The target is the tail protein, whose sequence here may be one domain of it: MINYDFGDAAKALQVRLATFITDNAIDIPVKWYGGSGKFTTPDNSAWMRDTITVLDEIQDPCRWKRTEGFYTIDLFYPDDSGINSMYDTAKQLRVLFENQVFANVKCMNVENNPLPDEKPWLRLQLNINFYTEGM
The starting design is a 91-residue minibinder: SSKSNKGGRRTYLVMVEVGNVEVLIQAVVVEGEVVIKSYLAWSDDNNFVESEVDLESYWPDGDDVVAIFEVEYKDPDDGEIKTAEVEVRLD

Computed backbone of the complex, before any changes:
Amino acid sequence: MINYDFGDAAKALQVRLATFITDNAIDIPVKWYGGSGKFTTPDNSAWMRDTITVLDEIQDPCRWKRTEGFYTIDLFYPDDSGINSMYDTAKQLRVLFENQVFANVKCMNVENNPLPDEKPWLRLQLNINFYTEGM
Amino acid sequence: SSKSNKGGRRTYLVMVEVGNVEVLIQAVVVEGEVVIKSYLAWSDDNNFVESEVDLESYWPDGDDVVAIFEVEYKDPDDGEIKTAEVEVRLD
């Protein structure tokens, strides 16, 4: 079940990422959370994948609601040449989201999680802690 | 929609309304050729909508490229598959 605040927050997060990609002329395709079409991973270039995870939905009896979660971005870069570019992109994404407020979304800290690579790509995961609240 | 140009490659963020659905299309134009990179769709209530976006046709128009995207989506109001075409100027 998706409540009103979650849907707005999810869209705001995804539009912010898409806008950043366009504004910086980044030719990196995104496998979107909630997307239903086919996604073909590139042969020898970067791609990314986002995920939205709800941790808690706090419901105040007086109509105040608070939803907390993670917006997770996995970066995948070619394993033979992509590591500096991957970390540079990760730095830019941290600036884009960490401690930023937009629409009904309040982002807090961003954590980098070096996870096992998925051959033939290097993988770096960013976890963006966020919450949305309102009536 | 939004765009940027870097190194002879133009990237575009296209946001269009199709029926009762909003569709985001990420596209790139390289040497006059249009390539769809990703897409995503939402209902009026910002629920995700199943969609498929294909490039129907494209042609140059001065310094721009005009593209027709064919959008197939599951209408959130009645659950039926709908198809529409949208013409977009990539400038």
Every structure and every outcome below is computed, a forecast of interface quality that no experiment has tested.

The first design makes the edit N5H in strand 1 of the binder, and its predicted binding is about the same as that of the parent, the best design so far, which here is the starting design. Asn5 has no steady contact with the target, and His5 only grazes target Ala25. A larger ring that finds so little to rest against probably has little to contribute. The parent stays as it was.

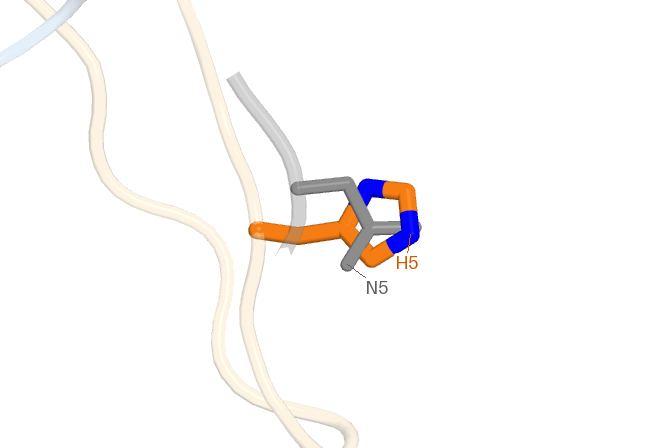
N5H, with the old side chain in gray and the new one in orange; no target residue, which would be blue, is close enough to be drawn. Throughout, dashed lines are the polar contacts of just the one model drawn; a bond that most other predictions lack is treated as absent in the text.

The next design, K6L/E22R, is predicted to bind far more weakly than the parent and is dropped. In the parent, Lys6 on strand 1 lies against target Ala25, while Glu22 on strand 3 forms a salt bridge with target Lys11. With both edits the model no longer settles on a way of docking, so there are no new contacts to read. Arg22 would set a positive charge near the positive Lys11, a likely source of trouble, but the pair alone cannot show which edit does the damage.

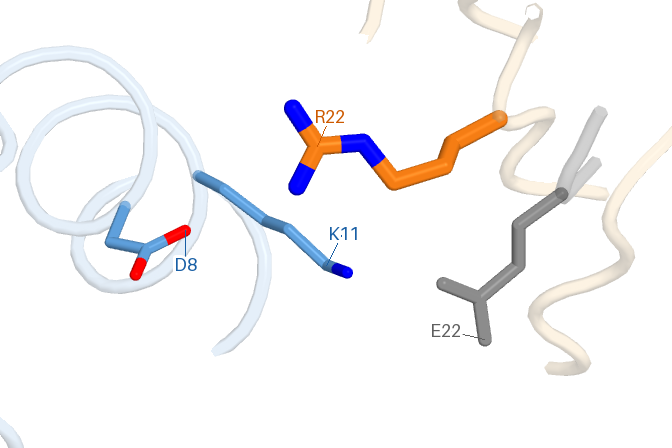
The E22R edit, with target residues Asp8 and Lys11.

S2T, near the start of strand 1, leaves the predicted binding essentially level with the parent, which is kept. Ser2 hydrogen-bonds to target Asp23; Thr2 loses that bond and touches Asp23 and Thr22 only lightly. Elsewhere, the binder's Leu40 gains packing against target Gln14. The lost bond may simply be worth little at this position, since Thr has a hydroxyl too and still does not keep it.

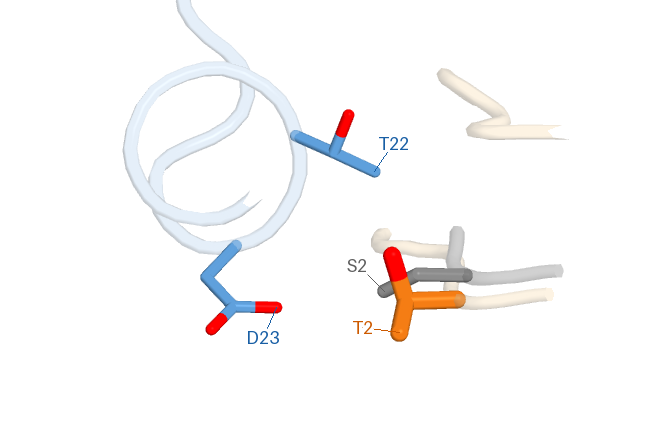
S2T, with target residues Thr22 and Asp23.

With E22I, the modelled interface deteriorates, plainly though not drastically, and the parent is retained. This edit tests position 22 by itself. Glu22 pairs its negative charge with the positive charge of target Lys11, whereas Ile22 merely brushes the same lysine. An uncharged side chain cannot replace a salt bridge, which probably accounts for the loss.

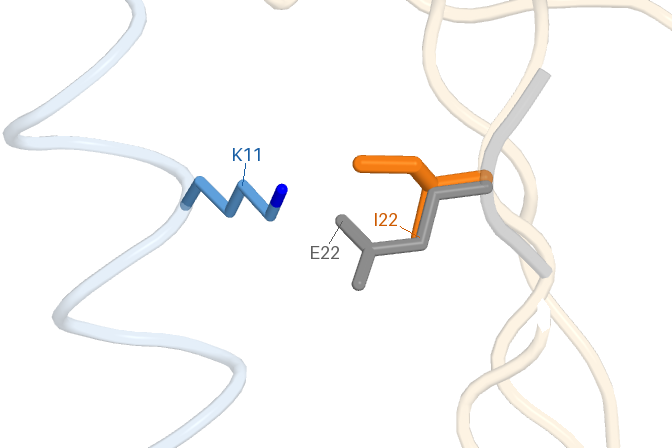
E22I, with target residue Lys11.

Y39I/L40F changes two neighbours on strand 4, and the prediction falls far below the parent, which remains in place. Tyr39 packs on target Gly37, and Leu40 sits against target Trp32 and Gly34. Once both are replaced, no dependable docked arrangement emerges. Ile39 gives up an aromatic ring and Phe40 brings in a bulkier one, so either change in size and shape could be responsible; the design does not separate them.

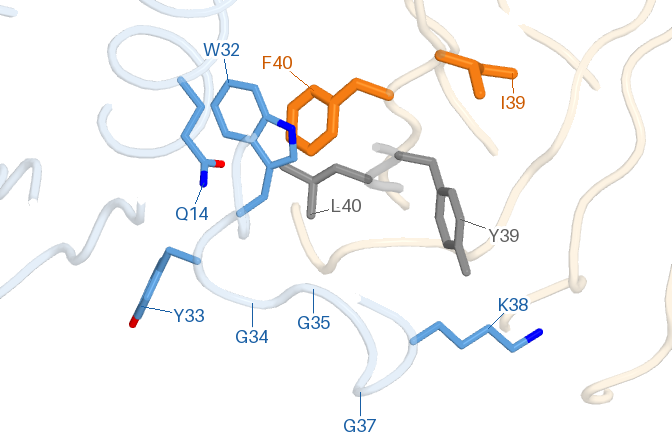
Y39I and L40F, with target residues Gln14, Trp32, Tyr33, Gly34, Gly35, Gly37 and Lys38.

K6V returns to strand 1 and is predicted to bind about as well as the parent, which is not replaced. The long Lys6 packs on target Ala25, and the shorter Val6 reaches nothing steadily. Losing that contact costs nothing noticeable, so Lys6 seems to be a minor contributor. That leaves Arg22 as the stronger suspect in the earlier K6L/E22R design, although Leu6 itself is never tested alone.

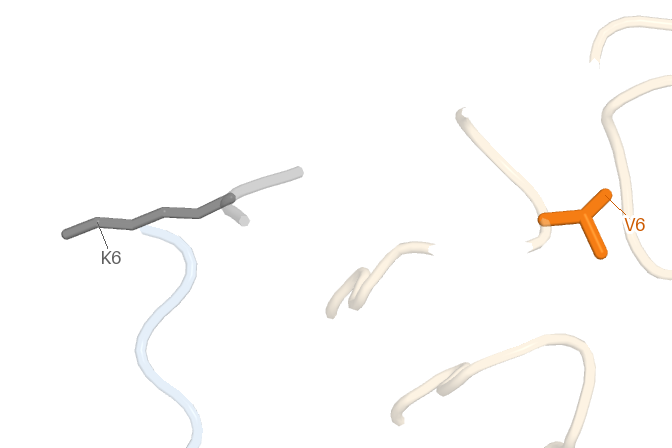
K6V, with the old binder laid onto the new pose; no target residue is close enough to be drawn.

V49A, in the loop before strand 5, also comes out level with the parent, and the parent carries on. Val49 touches target Ser36 only lightly, and so does the smaller Ala49. Two contacts appear elsewhere, the binder's Thr11 against target Thr22 and Leu40 against target Gln14, without a visible benefit. Trimming a side chain that does so little at the interface would be expected to matter little.

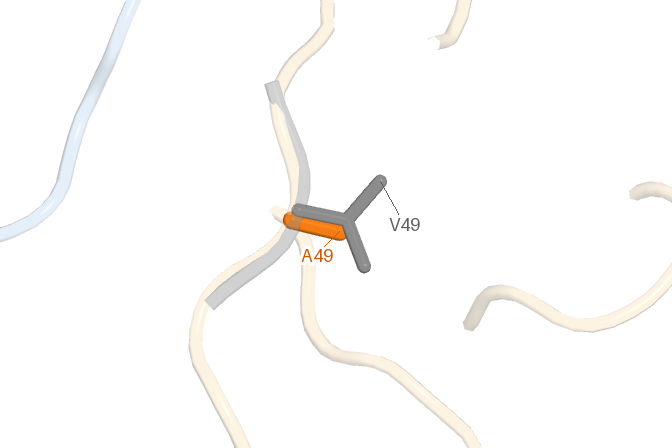
V49A; no target residue is close enough to be drawn.

L24K places a lysine on strand 3, and the predicted binding drops far below that of the parent, which is kept. Leu24 makes only light contact with target Ala18 and Trp32, yet with Lys24 the model finds no trustworthy pose. The likeliest reason is that a charged side chain is poorly suited to a spot where a greasy one sits beside Ala and Trp.

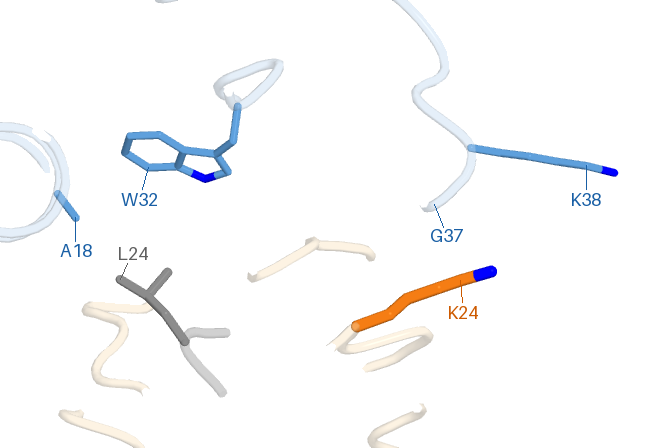
L24K, with the variant laid onto the earlier design's pose, and target residues Ala18, Trp32, Gly37 and Lys38.

Y12F/F48E is another design predicted to bind far more weakly, and the parent is unchanged. Tyr12 on strand 2 scarcely meets target Thr22. Phe48, in the loop before strand 5, packs on target Gln14, Tyr33 and Gly34. The docked arrangement is lost when both change. Glu48 swaps an aromatic ring for a negative charge, which looks like the more disruptive edit, but the two were made together and the blame stays shared.

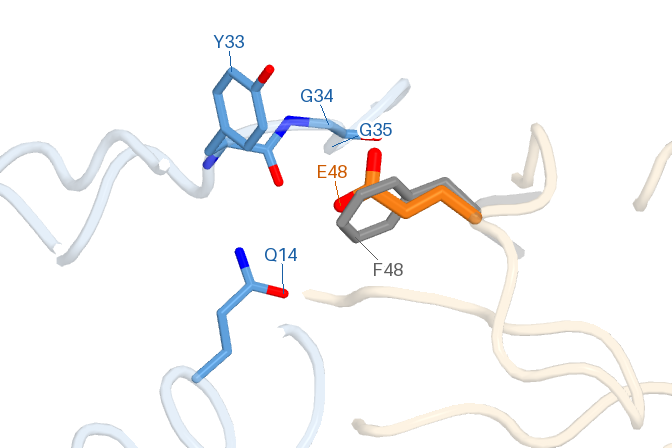
The F48E edit, with target residues Gln14, Tyr33, Gly34 and Gly35.

N47V/V49F alters the same loop on either side of Phe48, and the modelled interface becomes worse than the parent's, so the parent stands. Val47 gains light contacts with target Gly7, Ala10, Lys11 and Gln14, while Phe49 loses Val49's slight touch on Ser36. The whole pose shifts: the binder's Ser38 loses its hydrogen bond to target Trp32 and Asn46 its packing on Gly7, while Thr11 gains a hydrogen bond to target Asp27. The added bulk may push the loop out of place, though which edit does so is unresolved.

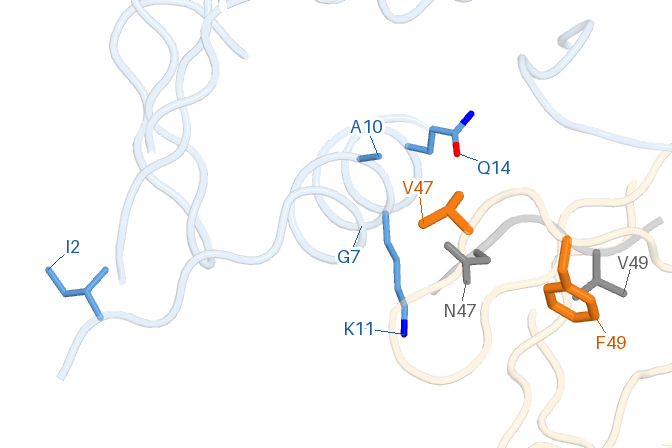
N47V and V49F, with target residues Ile2, Gly7, Ala10, Lys11 and Gln14.

F48N is predicted to bind more weakly than the parent, which is retained. Here position 48 changes alone. Phe48 covers target Gln14, Tyr33 and Gly34; Asn48 keeps only Gly34. New packing by the binder's Leu40 on Gln14 and Asn46 on Lys11 does not make up the difference. A small polar side chain offers much less surface than an aromatic ring, which fits the decline.

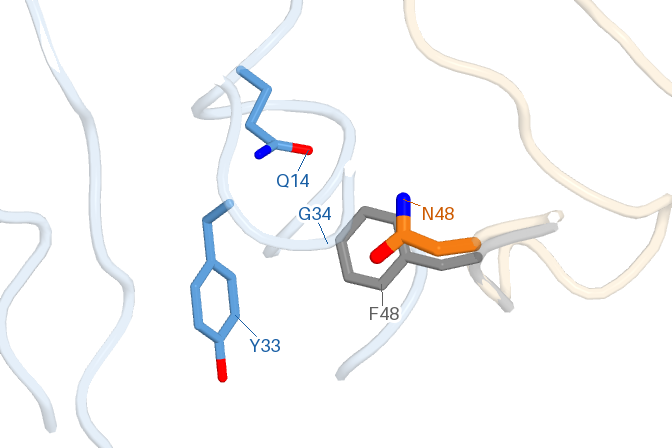
F48N, with target residues Gln14, Tyr33 and Gly34.

N47I, one position earlier in the loop, makes no real difference to the prediction, and the parent is not replaced. Neither Asn47 nor Ile47 holds a steady contact with the target. A side chain that meets nothing would be expected to have little effect. The result also hints that a branched greasy residue at 47 is tolerable, which casts more suspicion on Phe49 in the N47V/V49F design without proving it.

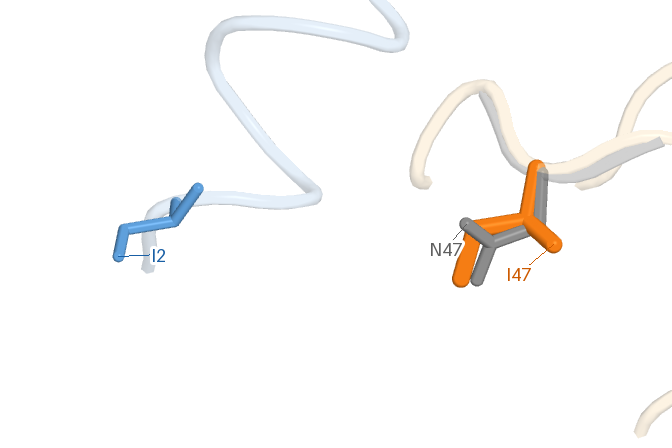
N47I, with target residue Ile2.

K37R, on strand 4, is predicted to bind far more tightly than the parent and becomes the new parent. Lys37 packs on target Pro29. Arg37 keeps that packing and adds a salt bridge with target Asp27, an acidic residue that the binder's Arg9 also engages. The binder's Thr11 now packs on Asp27 as well. Both side chains are positive, so the gain probably comes from arginine's larger charged group reaching a partner that lysine does not.

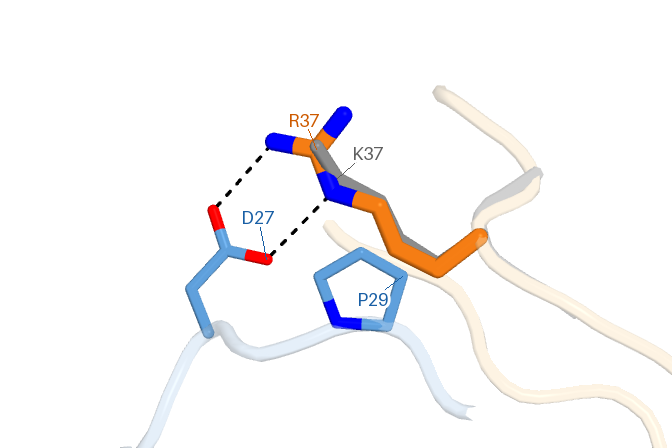
K37R, with target residues Asp27 and Pro29.

V28H, tried on the K37R parent, is predicted to bind far more weakly, and that parent is kept. Val28 on strand 3 packs on target Asp27, and His28 forms a hydrogen bond to it instead. Around it, the binder's Lys6 loses its packing on target Ala25, and Thr11 loses both its packing there and its hydrogen bond to the backbone of Thr22. The larger, polar ring may disturb its neighbours by more than its one new bond repays.

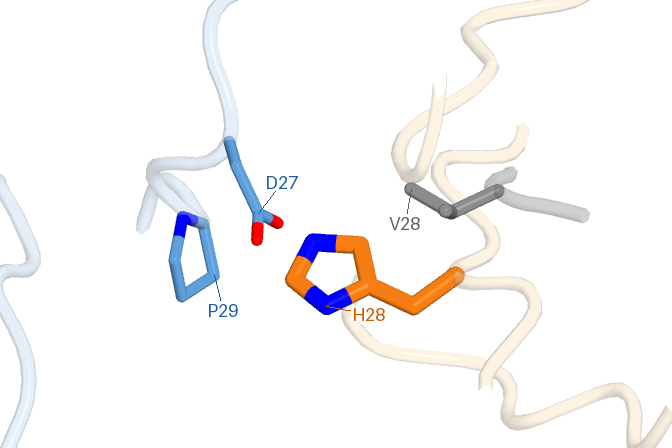
V28H, with target residues Asp27 and Pro29.

S4H, on strand 1, holds the predicted binding about where it was, and the parent continues unchanged. Ser4 hydrogen-bonds to the backbone of target Asp23 and packs on Ala25. His4 keeps both contacts and also lies against Thr22 and Asp23. The contacts do not explain why this extra packing brings no gain.

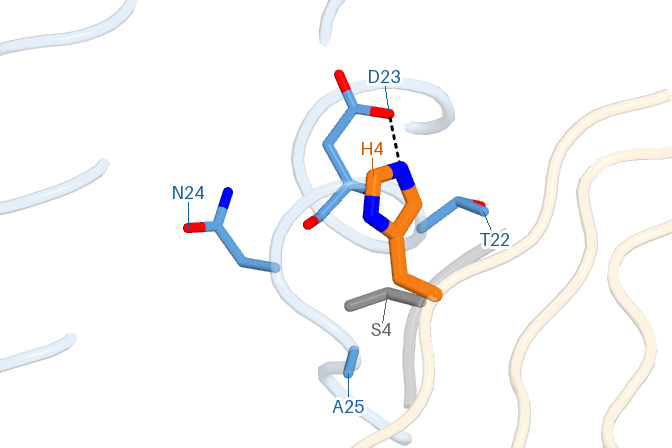
S4H, with target residues Thr22, Asp23, Asn24 and Ala25.

T11F/F48W is predicted to bind more tightly than the parent and takes its place, so both edits are carried forward with K37R. Phe11 on strand 2 keeps Thr11's packing on target Ala25 and Asp27 but gives up the hydrogen bond to the backbone of Thr22. Trp48 keeps Phe48's contacts with Gln14, Tyr33 and Gly34, adds Ala10 and Ile52, and hydrogen-bonds to Gln14 and to the backbone of Tyr33. Trp's greater size and its polar ring nitrogen suit this outcome, but the edits came together and their shares are unknown.

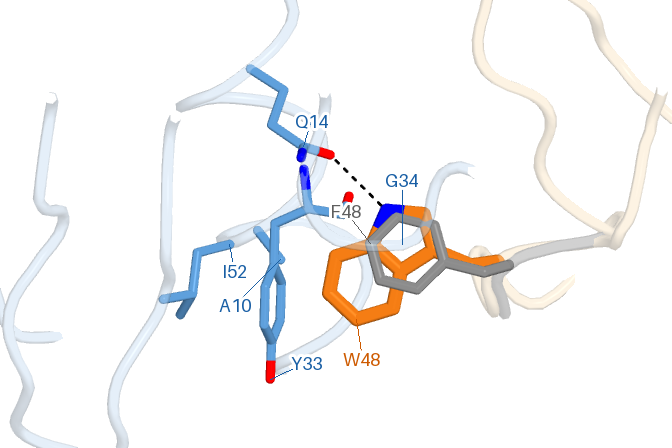
The F48W edit, with target residues Ala10, Gln14, Tyr33, Gly34 and Ile52.

Q26W/S38M leaves the design predicted to bind far more weakly than this new parent, which is kept. Gln26 on strand 3 lightly touches a run of target residues from Ile21 to Val30, and Ser38 on strand 4 hydrogen-bonds to target Trp32. With both replaced, no reliable pose remains. Met38 cannot make a hydroxyl's hydrogen bond and Trp26 is much bulkier than Gln; either could be at fault.

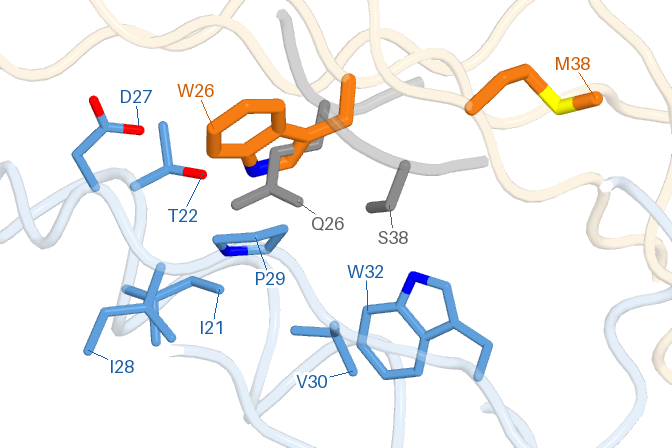
Q26W and S38M, with the variant laid onto the earlier design's pose, and target residues Ile21, Thr22, Asp27, Ile28, Pro29, Val30 and Trp32.

L24E/Y39M also falls far below the parent in predicted binding and is not adopted. Leu24 sits lightly by target Ala18, and Tyr39 packs on target Gly37. Again the model gives no usable docked arrangement. Glu24 puts a charge where Lys24 alone was already harmful, so it is a reasonable suspect, but the loss of Tyr39's ring cannot be excluded.

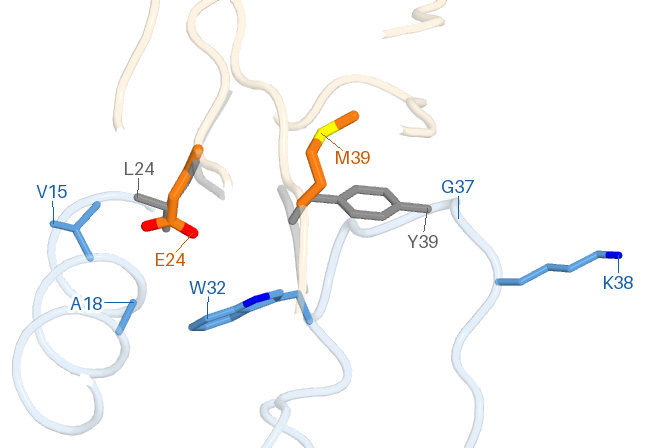
L24E and Y39M, with the variant laid onto the earlier design's pose, and target residues Val15, Ala18, Trp32, Gly37 and Lys38.

The best design overall is the starting design with K37R, T11F and F48W, and it is predicted to bind far more tightly than the start: SSKSNKGGRRFYLVMVEVGNVEVLIQAVVVEGEVVIRSYLAWSDDNNWVESEVDLESYWPDGDDVVAIFEVEYKDPDDGEIKTAEVEVRLD

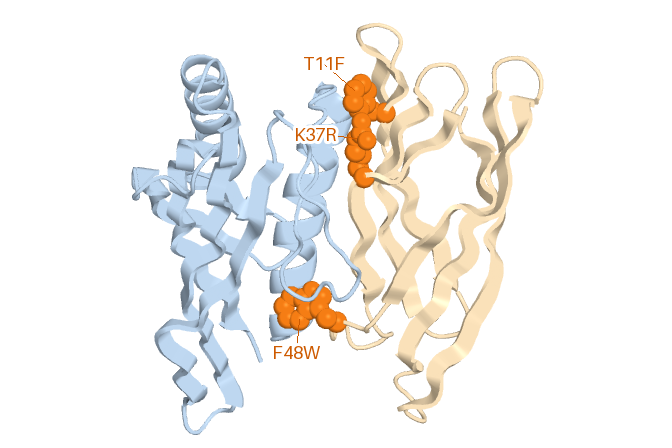
The whole final complex, with the target in pale blue, the binder in pale orange and the side chains that differ from the start as orange spheres.

Taken together, the predictions favor a binder that matches this target's charges and fills its greasy surface. Position 37 wants arginine, which pairs with target Asp27 while resting on Pro29. Position 22 wants a negative side chain for target Lys11; a neutral one is predicted to be worse, and a positive one appears only in a failed pair. Position 48 wants a large aromatic to cover Gln14, Tyr33 and Gly34. Asparagine there is weaker by itself, and tryptophan looks best, though it arrived with Phe11.

Position 24 should stay greasy, since lysine alone undoes the predicted pose, and position 28 favors valine over histidine. Tyr39, Leu40, Gln26 and Ser38 are best left alone: changes there failed only in pairs, so the need for each is likely but unproven. Positions 2, 4, 5 and 6 on strand 1 tolerated the single edits tried, as did 47 and 49 in the loop, so they offer freedom more than gain. Bulk at 49 still calls for caution, because phenylalanine there was part of a weaker pair.